# Substitutions in a nanobody against a Sphingobium S4 domain protein

An arginine on one of the target's strands is the most distinctive residue of this site, meeting the starting nanobody through both a salt bridge and hydrogen bonds to its backbone. Beside it lie a histidine and a run of largely nonpolar side chains that continues to the C-terminal tail. The target is an RNA-binding S4 domain-containing protein from Sphingobium.

Target sequence: MADSAPAGNHGPSLRIDKFLWFARLAKSRSMAQKMAEDGHIRLNGRRIERAHSPVRAGDLITFPHPSGVRVVRVVQLPGRRGPAPEAQTCYEELKLGN

Starting nanobody: QVQLQESGGGLVQPGGSLRLSCAASGFTIKVYWMNWVRQAPGEGREWVSSIDGGSGTTNYADSVKGRFTIARDNVKNTLYLLMDSLKSDDTAVYYCARIVIDVSEYQAILESWGQGTQVTVSS

The two are predicted to dock like this:
Amino acid sequence: MADSAPAGNHGPSLRIDKFLWFARLAKSRSMAQKMAEDGHIRLNGRRIERAHSPVRAGDLITFPHPSGVRVVRVVQLPGRRGPAPEAQTCYEELKLGN
Amino acid sequence: QVQLQESGGGLVQPGGSLRLSCAASGFTIKVYWMNWVRQAPGEGREWVSSIDGGSGTTNYADSVKGRFTIARDNVKNTLYLLMDSLKSDDTAVYYCARIVIDVSEYQAILESWGQGTQVTVSS
Repeated sequence: MADSAPAGNHGPSLRIDKFLWFARLAKSRSMAQKMAEDGHIRLNGRRIERAHSPVRAGDLITFPHPSGVRVVRVVQLPGRRGPAPEAQTCYEELKLGN
Repeated sequence: QVQLQESGGGLVQPGGSLRLSCAASGFTIKVYWMNWVRQAPGEGREWVSSIDGGSGTTNYADSVKGRFTIARDNVKNTLYLLMDSLKSDDTAVYYCARIVIDVSEYQAILESWGQGTQVTVSS
């Protein structure tokens, strides 16, 4: 039986600060870095404190936003901060059932 | 079993103040985003404020900014909403809720189990 690699680290990854900036979920990379370092972000329910935390397709990211707390599922990892329609293809917003 | 019990509501005059409490049991608020939401008669639920139980990061709806303060006490496992400068538009039942993430099912749920606490602001 293969000893599985540690959970959640298979496949390509992107630093969370880059992901948030490229996907247009943060206005700047430095804002994304501060969000992560100040403990504002949860990755798969676990609070993270490092801007370089790896993000992979399928991960759930929870973060504050002016409209409330948002939860997004990572669909694909962007390679750049492209136009808004491109950025929007990188994640799916999960509606919170009220 | 998870339980959220809201209290502290009441009848107040415009400009008045109230402090709402939400006692949590069956889970530790430190590991969740905790929320106040409210529902006025004939309306849908409206998000009011959130706090991350661990980091203490807060967030507020524009309609309550500067008037309401969300807080938590991780020792008492209790969420609070300090409401100042109350207006008639704040009349509602207030509920506390937690955000629960299910990674394997790709789900996020805002869970509320309490009966809520009524806040009525009238002249």

All structures and outcomes here are computed predictions, and real binding may differ. Residues are numbered sequentially along each chain, without an antibody numbering scheme.

At the start, the nanobody's CDR1 and CDR2 loops gather around that arginine, target Arg42, and its neighbors Gly39 and His40. CDR3 covers target Leu60, Val69, Val71, Leu94 and Leu96, while framework Trp47 rests against target Ser67 and Gly68. Each variant makes one substitution in the incumbent, meaning the best design so far, and is compared with it.

1. Threonine goes in place of Leu110, a CDR3 residue whose backbone forms a hydrogen bond with the backbone of target Gly97. The variant's predicted affinity sinks far below the incumbent's. No reliable binding pose emerges, and leucine stays. Threonine could make the same backbone bond in principle, so the loss may come from its shorter, more polar side chain sitting close to target Leu96.

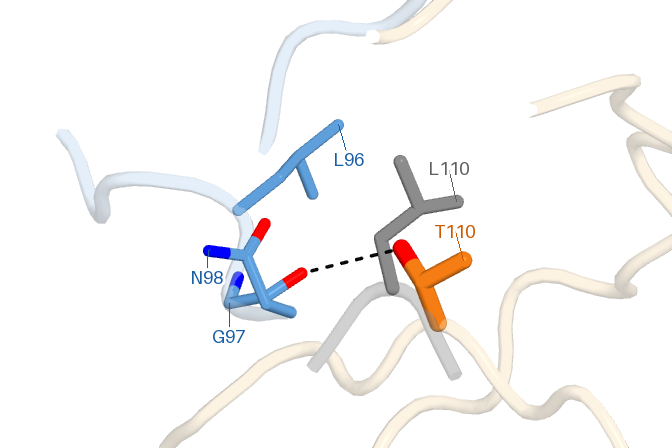
Threonine in place of Leu110 near target Leu96, Gly97 and Asn98, with the old side chain gray, the new one orange and target residues blue. Only one of the repeated predictions is pictured each time, with dashes for its possible hydrogen bonds; the text counts only contacts that most of the models share.

2. Glutamine is put in place of Thr57 in CDR2, where the threonine lies against target His40 and hydrogen-bonds to it. Swapped into the incumbent, this substitution is expected to impair binding severely. The nanobody can no longer be placed with confidence, and the variant is dropped. Glutamine can also form hydrogen bonds, but it may be too long for the space beside the histidine.

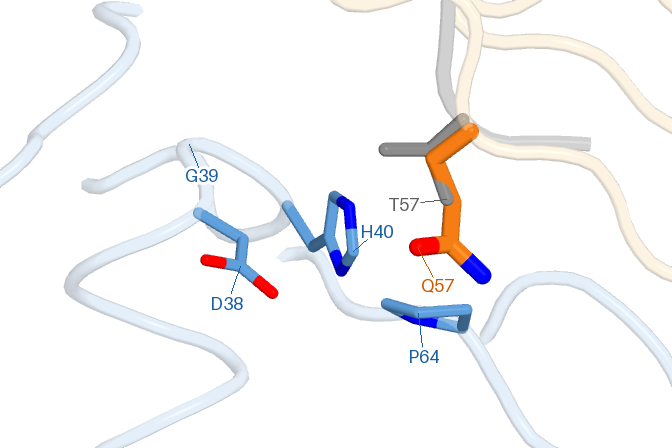
Glutamine in place of Thr57, with target Asp38, Gly39, His40 and Pro64.

3. This variant has tyrosine in place of Val31, a CDR1 residue that hydrogen-bonds to target Arg42 through its backbone. Its binding, as modelled, is much weaker than that of the incumbent. The pose is too uncertain to show new contacts, and tyrosine is not kept. One possibility is that the bulky ring disturbs the stretch of backbone that receives the arginine.

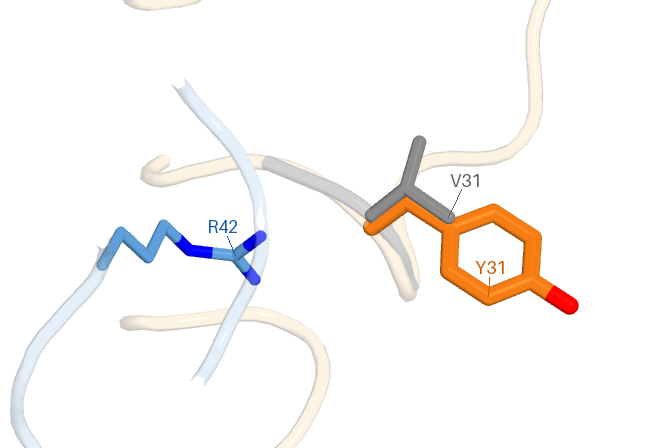
Tyrosine in place of Val31, with target Arg42.

4. Histidine goes in place of Leu110, again at the backbone link between CDR3 and target Gly97. With this substitution, predicted binding gets much worse. There is no dependable pose, so leucine remains. Histidine and threonine differ in shape but are both more polar than leucine, which suggests that this position is suited to an aliphatic side chain beside the target's tail.

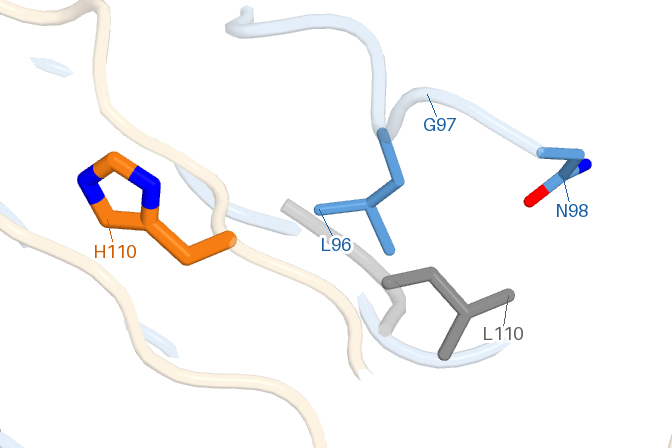
Histidine in place of Leu110, overlaid on the incumbent's pose with target Leu96, Gly97 and Asn98.

5. Tryptophan stands in place of Ile109, a CDR3 residue that only grazes target Leu96 and Gly97. The variant is predicted to outperform the incumbent in binding, and it becomes the new incumbent. The tryptophan itself makes just a slight contact with Leu96, while over in CDR2, binder Ser55 now rests against target Arg47. The larger residue may adjust how the nanobody sits, but its own contacts do not explain the gain.

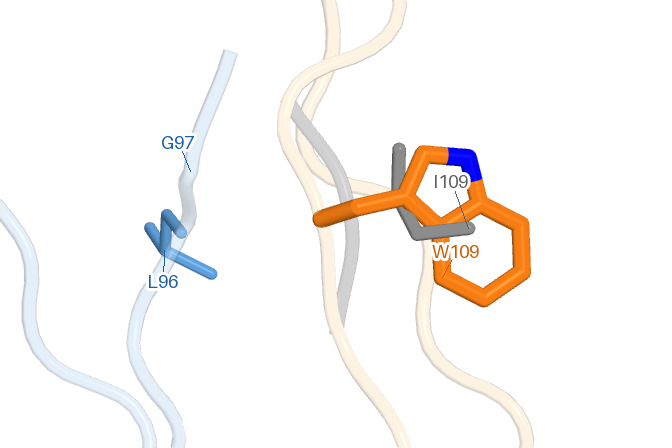
Tryptophan in place of Ile109, with target Leu96 and Gly97.

6. Glycine is put in place of Ser55, the CDR2 residue that hydrogen-bonds to the backbone of target Gly39 and leans on Arg47. The variant's computed affinity falls far below the incumbent's. Glycine keeps only a faint contact with Arg47, and the bond to Gly39 is gone. Losing the hydroxyl is the likely cause, perhaps along with a looser loop, and serine is retained.

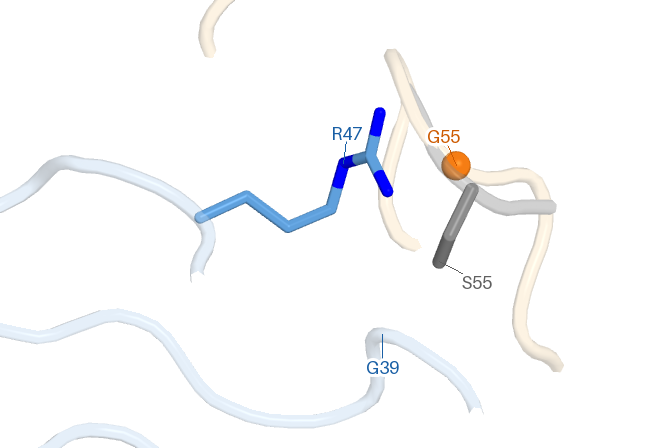
Glycine in place of Ser55, with target Gly39 and Arg47.

7. Threonine goes in place of Ser50, a CDR2 residue in marginal contact with target Val69. Introduced into the incumbent, the substitution is predicted to weaken binding greatly. It yields no trustworthy pose and is set aside. The serine's sparse contacts do not account for so large an effect, although there may simply be no room for an extra methyl group.

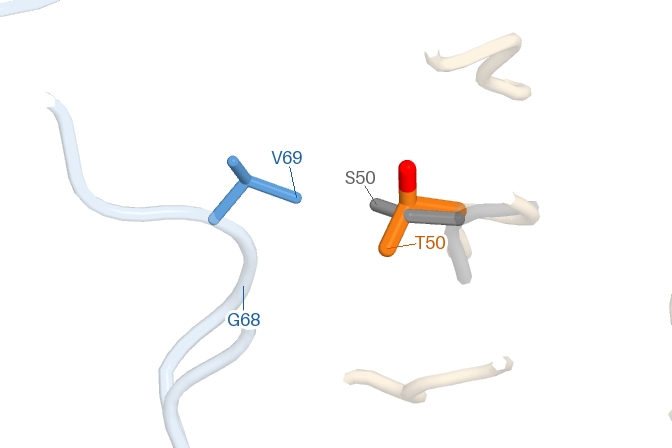
Threonine in place of Ser50, with target Gly68 and Val69.

8. Here the nanobody has glutamate in place of Ala108, whose methyl group in CDR3 nestles against target Val71 and Leu94. This variant's modelled binding is far weaker than that of the incumbent. The complex is not confidently predicted, and alanine stays. A longer, charged side chain probably fits poorly against these nonpolar residues, where it would shed water without gaining a partner for its charge.

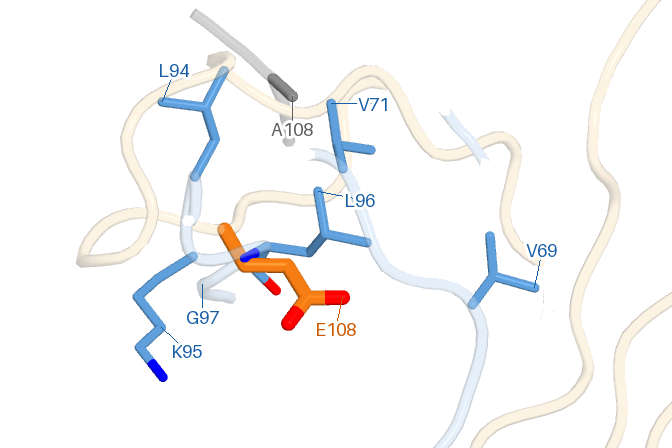
Glutamate in place of Ala108, overlaid on the incumbent's pose with target Val69, Val71, Leu94 and Leu96.

9. Tyrosine stands in place of Gln107, a CDR3 residue that lightly brushes target Leu60 and Leu94. When it comes to this substitution, binding is expected to get much worse. No convincing pose is found, so glutamine is kept. The contacts offer no clear reason, and nearby leucines alone seem to be poor evidence that an aromatic ring will fit.

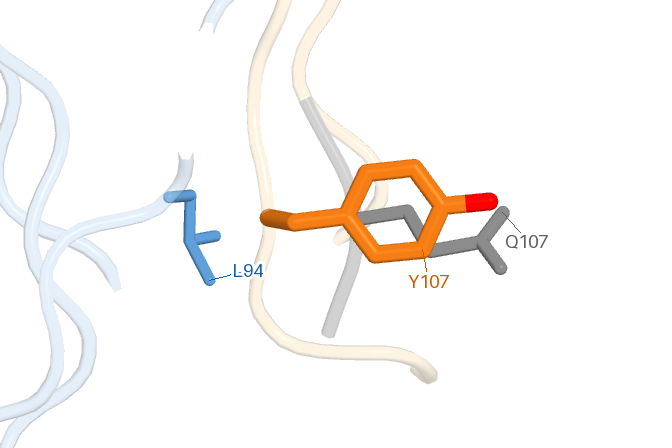
Tyrosine in place of Gln107, overlaid on the incumbent's pose with target Leu94.

10. Tyrosine is put in place of Trp33, the CDR1 residue whose indole lies against target Pro64 and Val69. In predicted binding, the variant underperforms the incumbent by a wide margin. The nanobody adopts a different pose, with the tyrosine against target Leu94 and hydrogen-bonded to the backbone of Lys95. The smaller ring apparently cannot hold the original arrangement, and tryptophan remains.

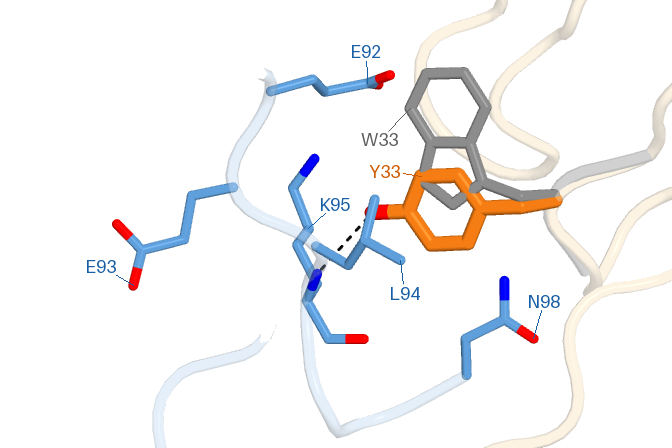
Tyrosine in place of Trp33, with the two nanobodies superimposed near target Glu92, Glu93, Leu94, Lys95 and Asn98.

11. Glycine goes in place of Thr57, removing the CDR2 side chain that touches and hydrogen-bonds to target His40. The variant's predicted affinity rises above the incumbent's, and Gly57 is carried forward with Trp109. Glycine hardly reaches His40, but binder Trp33 now lies against that histidine and hydrogen-bonds to its backbone. Binder Ser55 also shifts its packing from target Arg47 to Gly39. Taken with the glutamine result, this suggests that space at position 57 is tight and that clearing it lets neighboring residues settle onto the target.

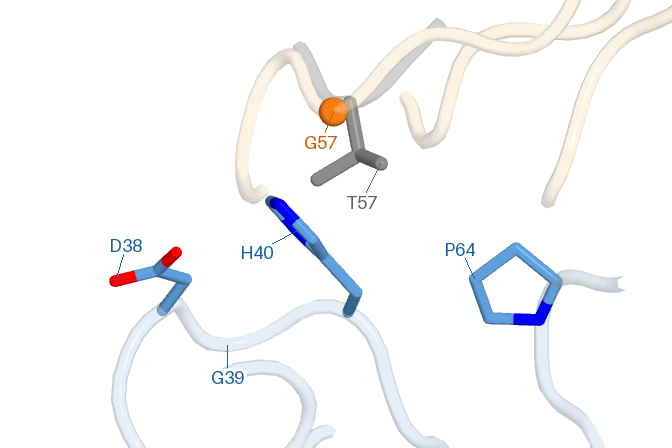
Glycine in place of Thr57, with target Asp38, Gly39, His40 and Pro64.

12. Aspartate stands in place of Trp33, which now contacts target His40, Thr62, Pro64 and Val69 and bonds to the His40 backbone. Swapped into the incumbent, it sharply impairs computed binding. The variant has no reliable pose and is dropped. A short carboxylate offers little to this partly nonpolar surface, and since tyrosine also fares badly, the position probably depends on the full size and shape of the indole.

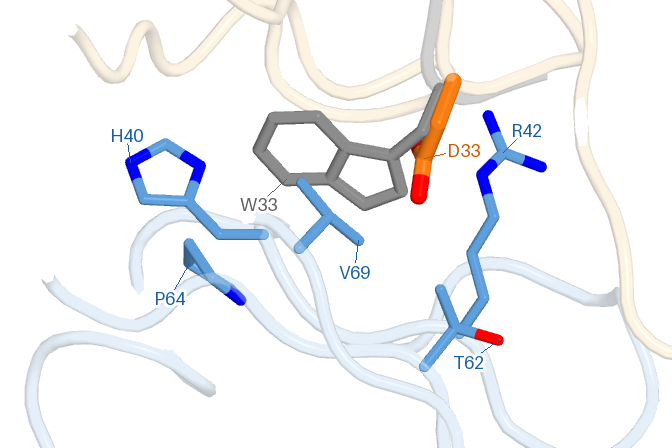
Aspartate in place of Trp33, overlaid on the incumbent's pose with target His40, Arg42, Thr62, Pro64 and Val69.

13. This variant carries asparagine in place of Asp52, the CDR2 residue that forms the salt bridge with target Arg42. Its binding is predicted to be much weaker than that of the incumbent. The pose changes, leaving the asparagine in only glancing contact with target Glu92. Because the two side chains are nearly the same size, the negative charge is probably what matters, and aspartate stays.

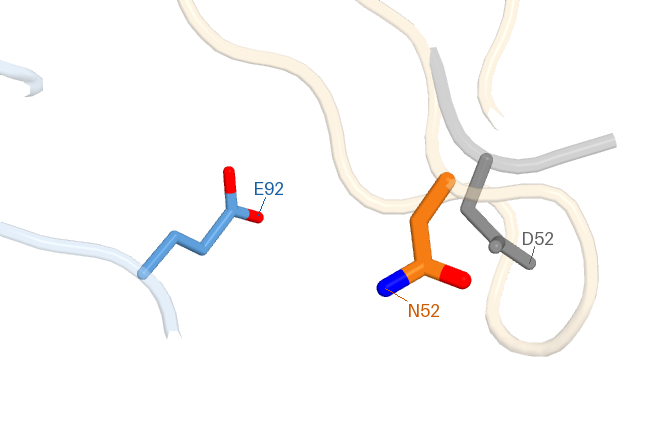
Asparagine in place of Asp52, with the two nanobodies superimposed near target Glu92.

14. Tyrosine is put in place of Val103, a CDR3 residue that rests on target Asn44. With this substitution, modelled binding gets worse. The tyrosine keeps the Asn44 contact, reaches target Leu60 and hydrogen-bonds to the backbone of Gly45. However, binder Ile101 loses its packing against Asn44 and Leu60, and binder Tyr106 trades target Gly58 for Leu60. The ring seems to win its contacts at its neighbors' expense, and valine is retained.

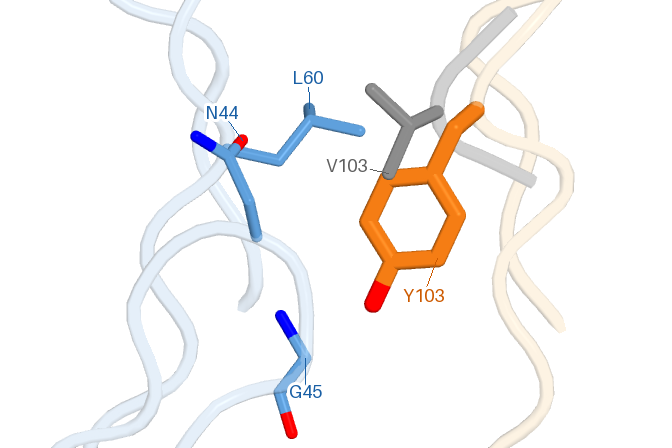
Tyrosine in place of Val103, with target Asn44, Gly45 and Leu60.

15. Aspartate goes in place of Val31, where the CDR1 backbone hydrogen-bonds to target Arg42. The variant's expected binding outperforms the incumbent's, so Asp31 joins Gly57 and Trp109. The backbone bond persists and no new salt bridge appears, which leaves the gain unexplained by direct contacts. A compact acidic residue may benefit from longer-range attraction to the arginine while avoiding the bulk of tyrosine.

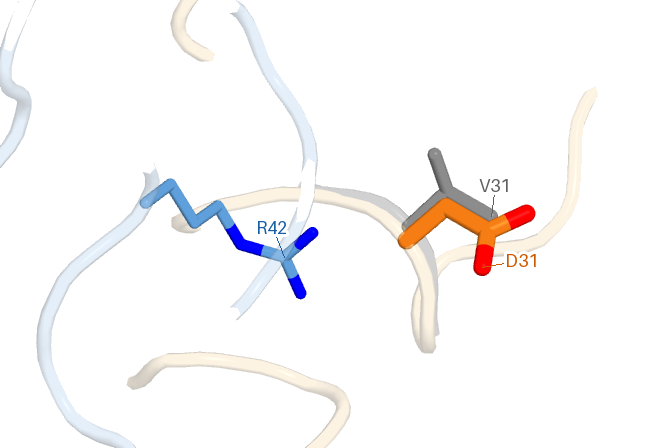
Aspartate in place of Val31, with target Arg42.

16. Lysine stands in place of Ser55, which at this stage sits against target Gly39 and hydrogen-bonds to both the Gly39 backbone and His40. The variant's predicted affinity drops below the incumbent's. Lysine lies along target Gly39, His40 and Arg47 and forms a salt bridge with Glu49, while binder Asp52 gains contacts with His40 and a salt bridge with Arg47. Against that, the serine's hydrogen bonds disappear, binder Lys30 loses its backbone bond to Arg42, and binder Trp33 parts from Thr62. The new ion pairs apparently do not repay these losses. Serine stays, and as with glycine, the missing hydroxyl is a likely factor.

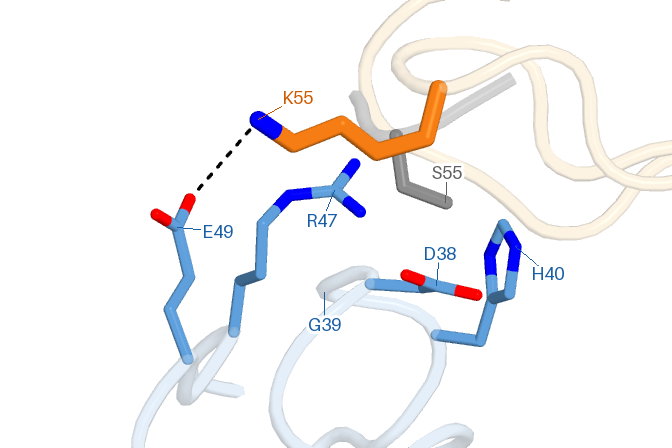
Lysine in place of Ser55, with target Asp38, Gly39, His40, Arg47 and Glu49.

17. Glycine is put in place of Tyr106, whose ring in CDR3 lies against target Gly58 and Arg73. Swapped into the incumbent, the substitution leaves predicted binding about the same. Glycine only skims target Leu60, Arg73 and Leu94, and binder Ile101 loses its packing against Val71. The ring may contribute little overall, or added flexibility may offset its removal. The incumbent keeps its tyrosine.

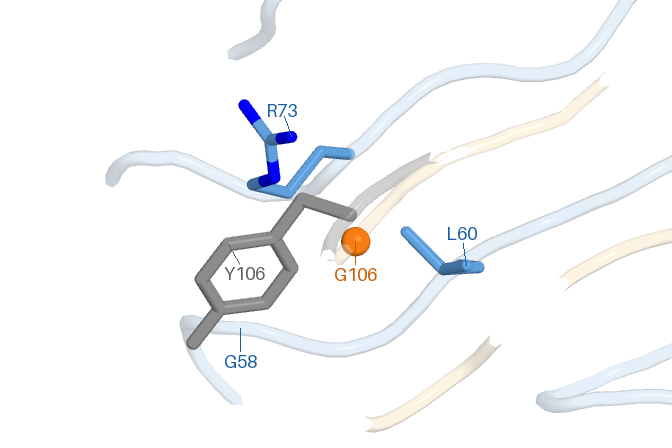
Glycine in place of Tyr106, with target Gly58, Leu60 and Arg73.

The best design overall is variant 15, with aspartate in place of Val31, glycine in place of Thr57 and tryptophan in place of Ile109. It is predicted to bind far better than the starting nanobody, and its interface is modelled with confidence.

Final nanobody: QVQLQESGGGLVQPGGSLRLSCAASGFTIKDYWMNWVRQAPGEGREWVSSIDGGSGGTNYADSVKGRFTIARDNVKNTLYLLMDSLKSDDTAVYYCARIVIDVSEYQAWLESWGQGTQVTVSS

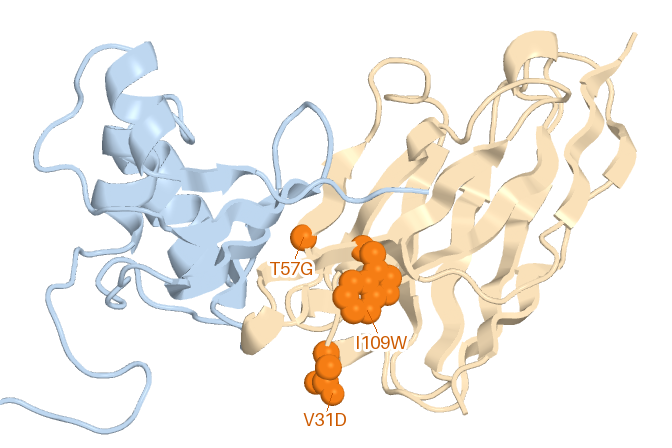
The whole final complex, with the target pale blue, the nanobody pale orange and the side chains that differ from the start as orange spheres.

Around target Arg42, the predictions favor acidic binder residues: Asp52 for the salt bridge, and aspartate at position 31, whose backbone joins that of Lys30 in bonding to the arginine. Next to this, they favor Trp33 spanning target His40, Thr62, Pro64 and Val69, with Ser55 bonding to target Gly39 and His40 and a glycine at position 57 that appears to leave them room. Binder Trp47 and Asn59 contact the target loop from His65 to Gly68, though no variant tests them.

Along the target's nonpolar strands and tail, the predictions favor hydrophobic CDR3 residues, with a small Ala108 against target Val71 and Leu94, and Leu110, which in the final design rests on target Leu96. Binder Ile99 and Ile101 also cover this surface but are untested. Valine is preferred to tyrosine at position 103, tryptophan is preferred to isoleucine at 109 for unclear reasons, and the ring at 106 appears dispensable.

The predictions argue against neutralizing binder Asp52, shrinking Trp33, removing the Ser55 hydroxyl, placing polar or charged side chains at 108 or 110, and adding bulk at 31, 50, 57, 103 or 107. They favor keeping the existing fit around target Arg42 and His40 and along CDR3 over adding contacts that displace it.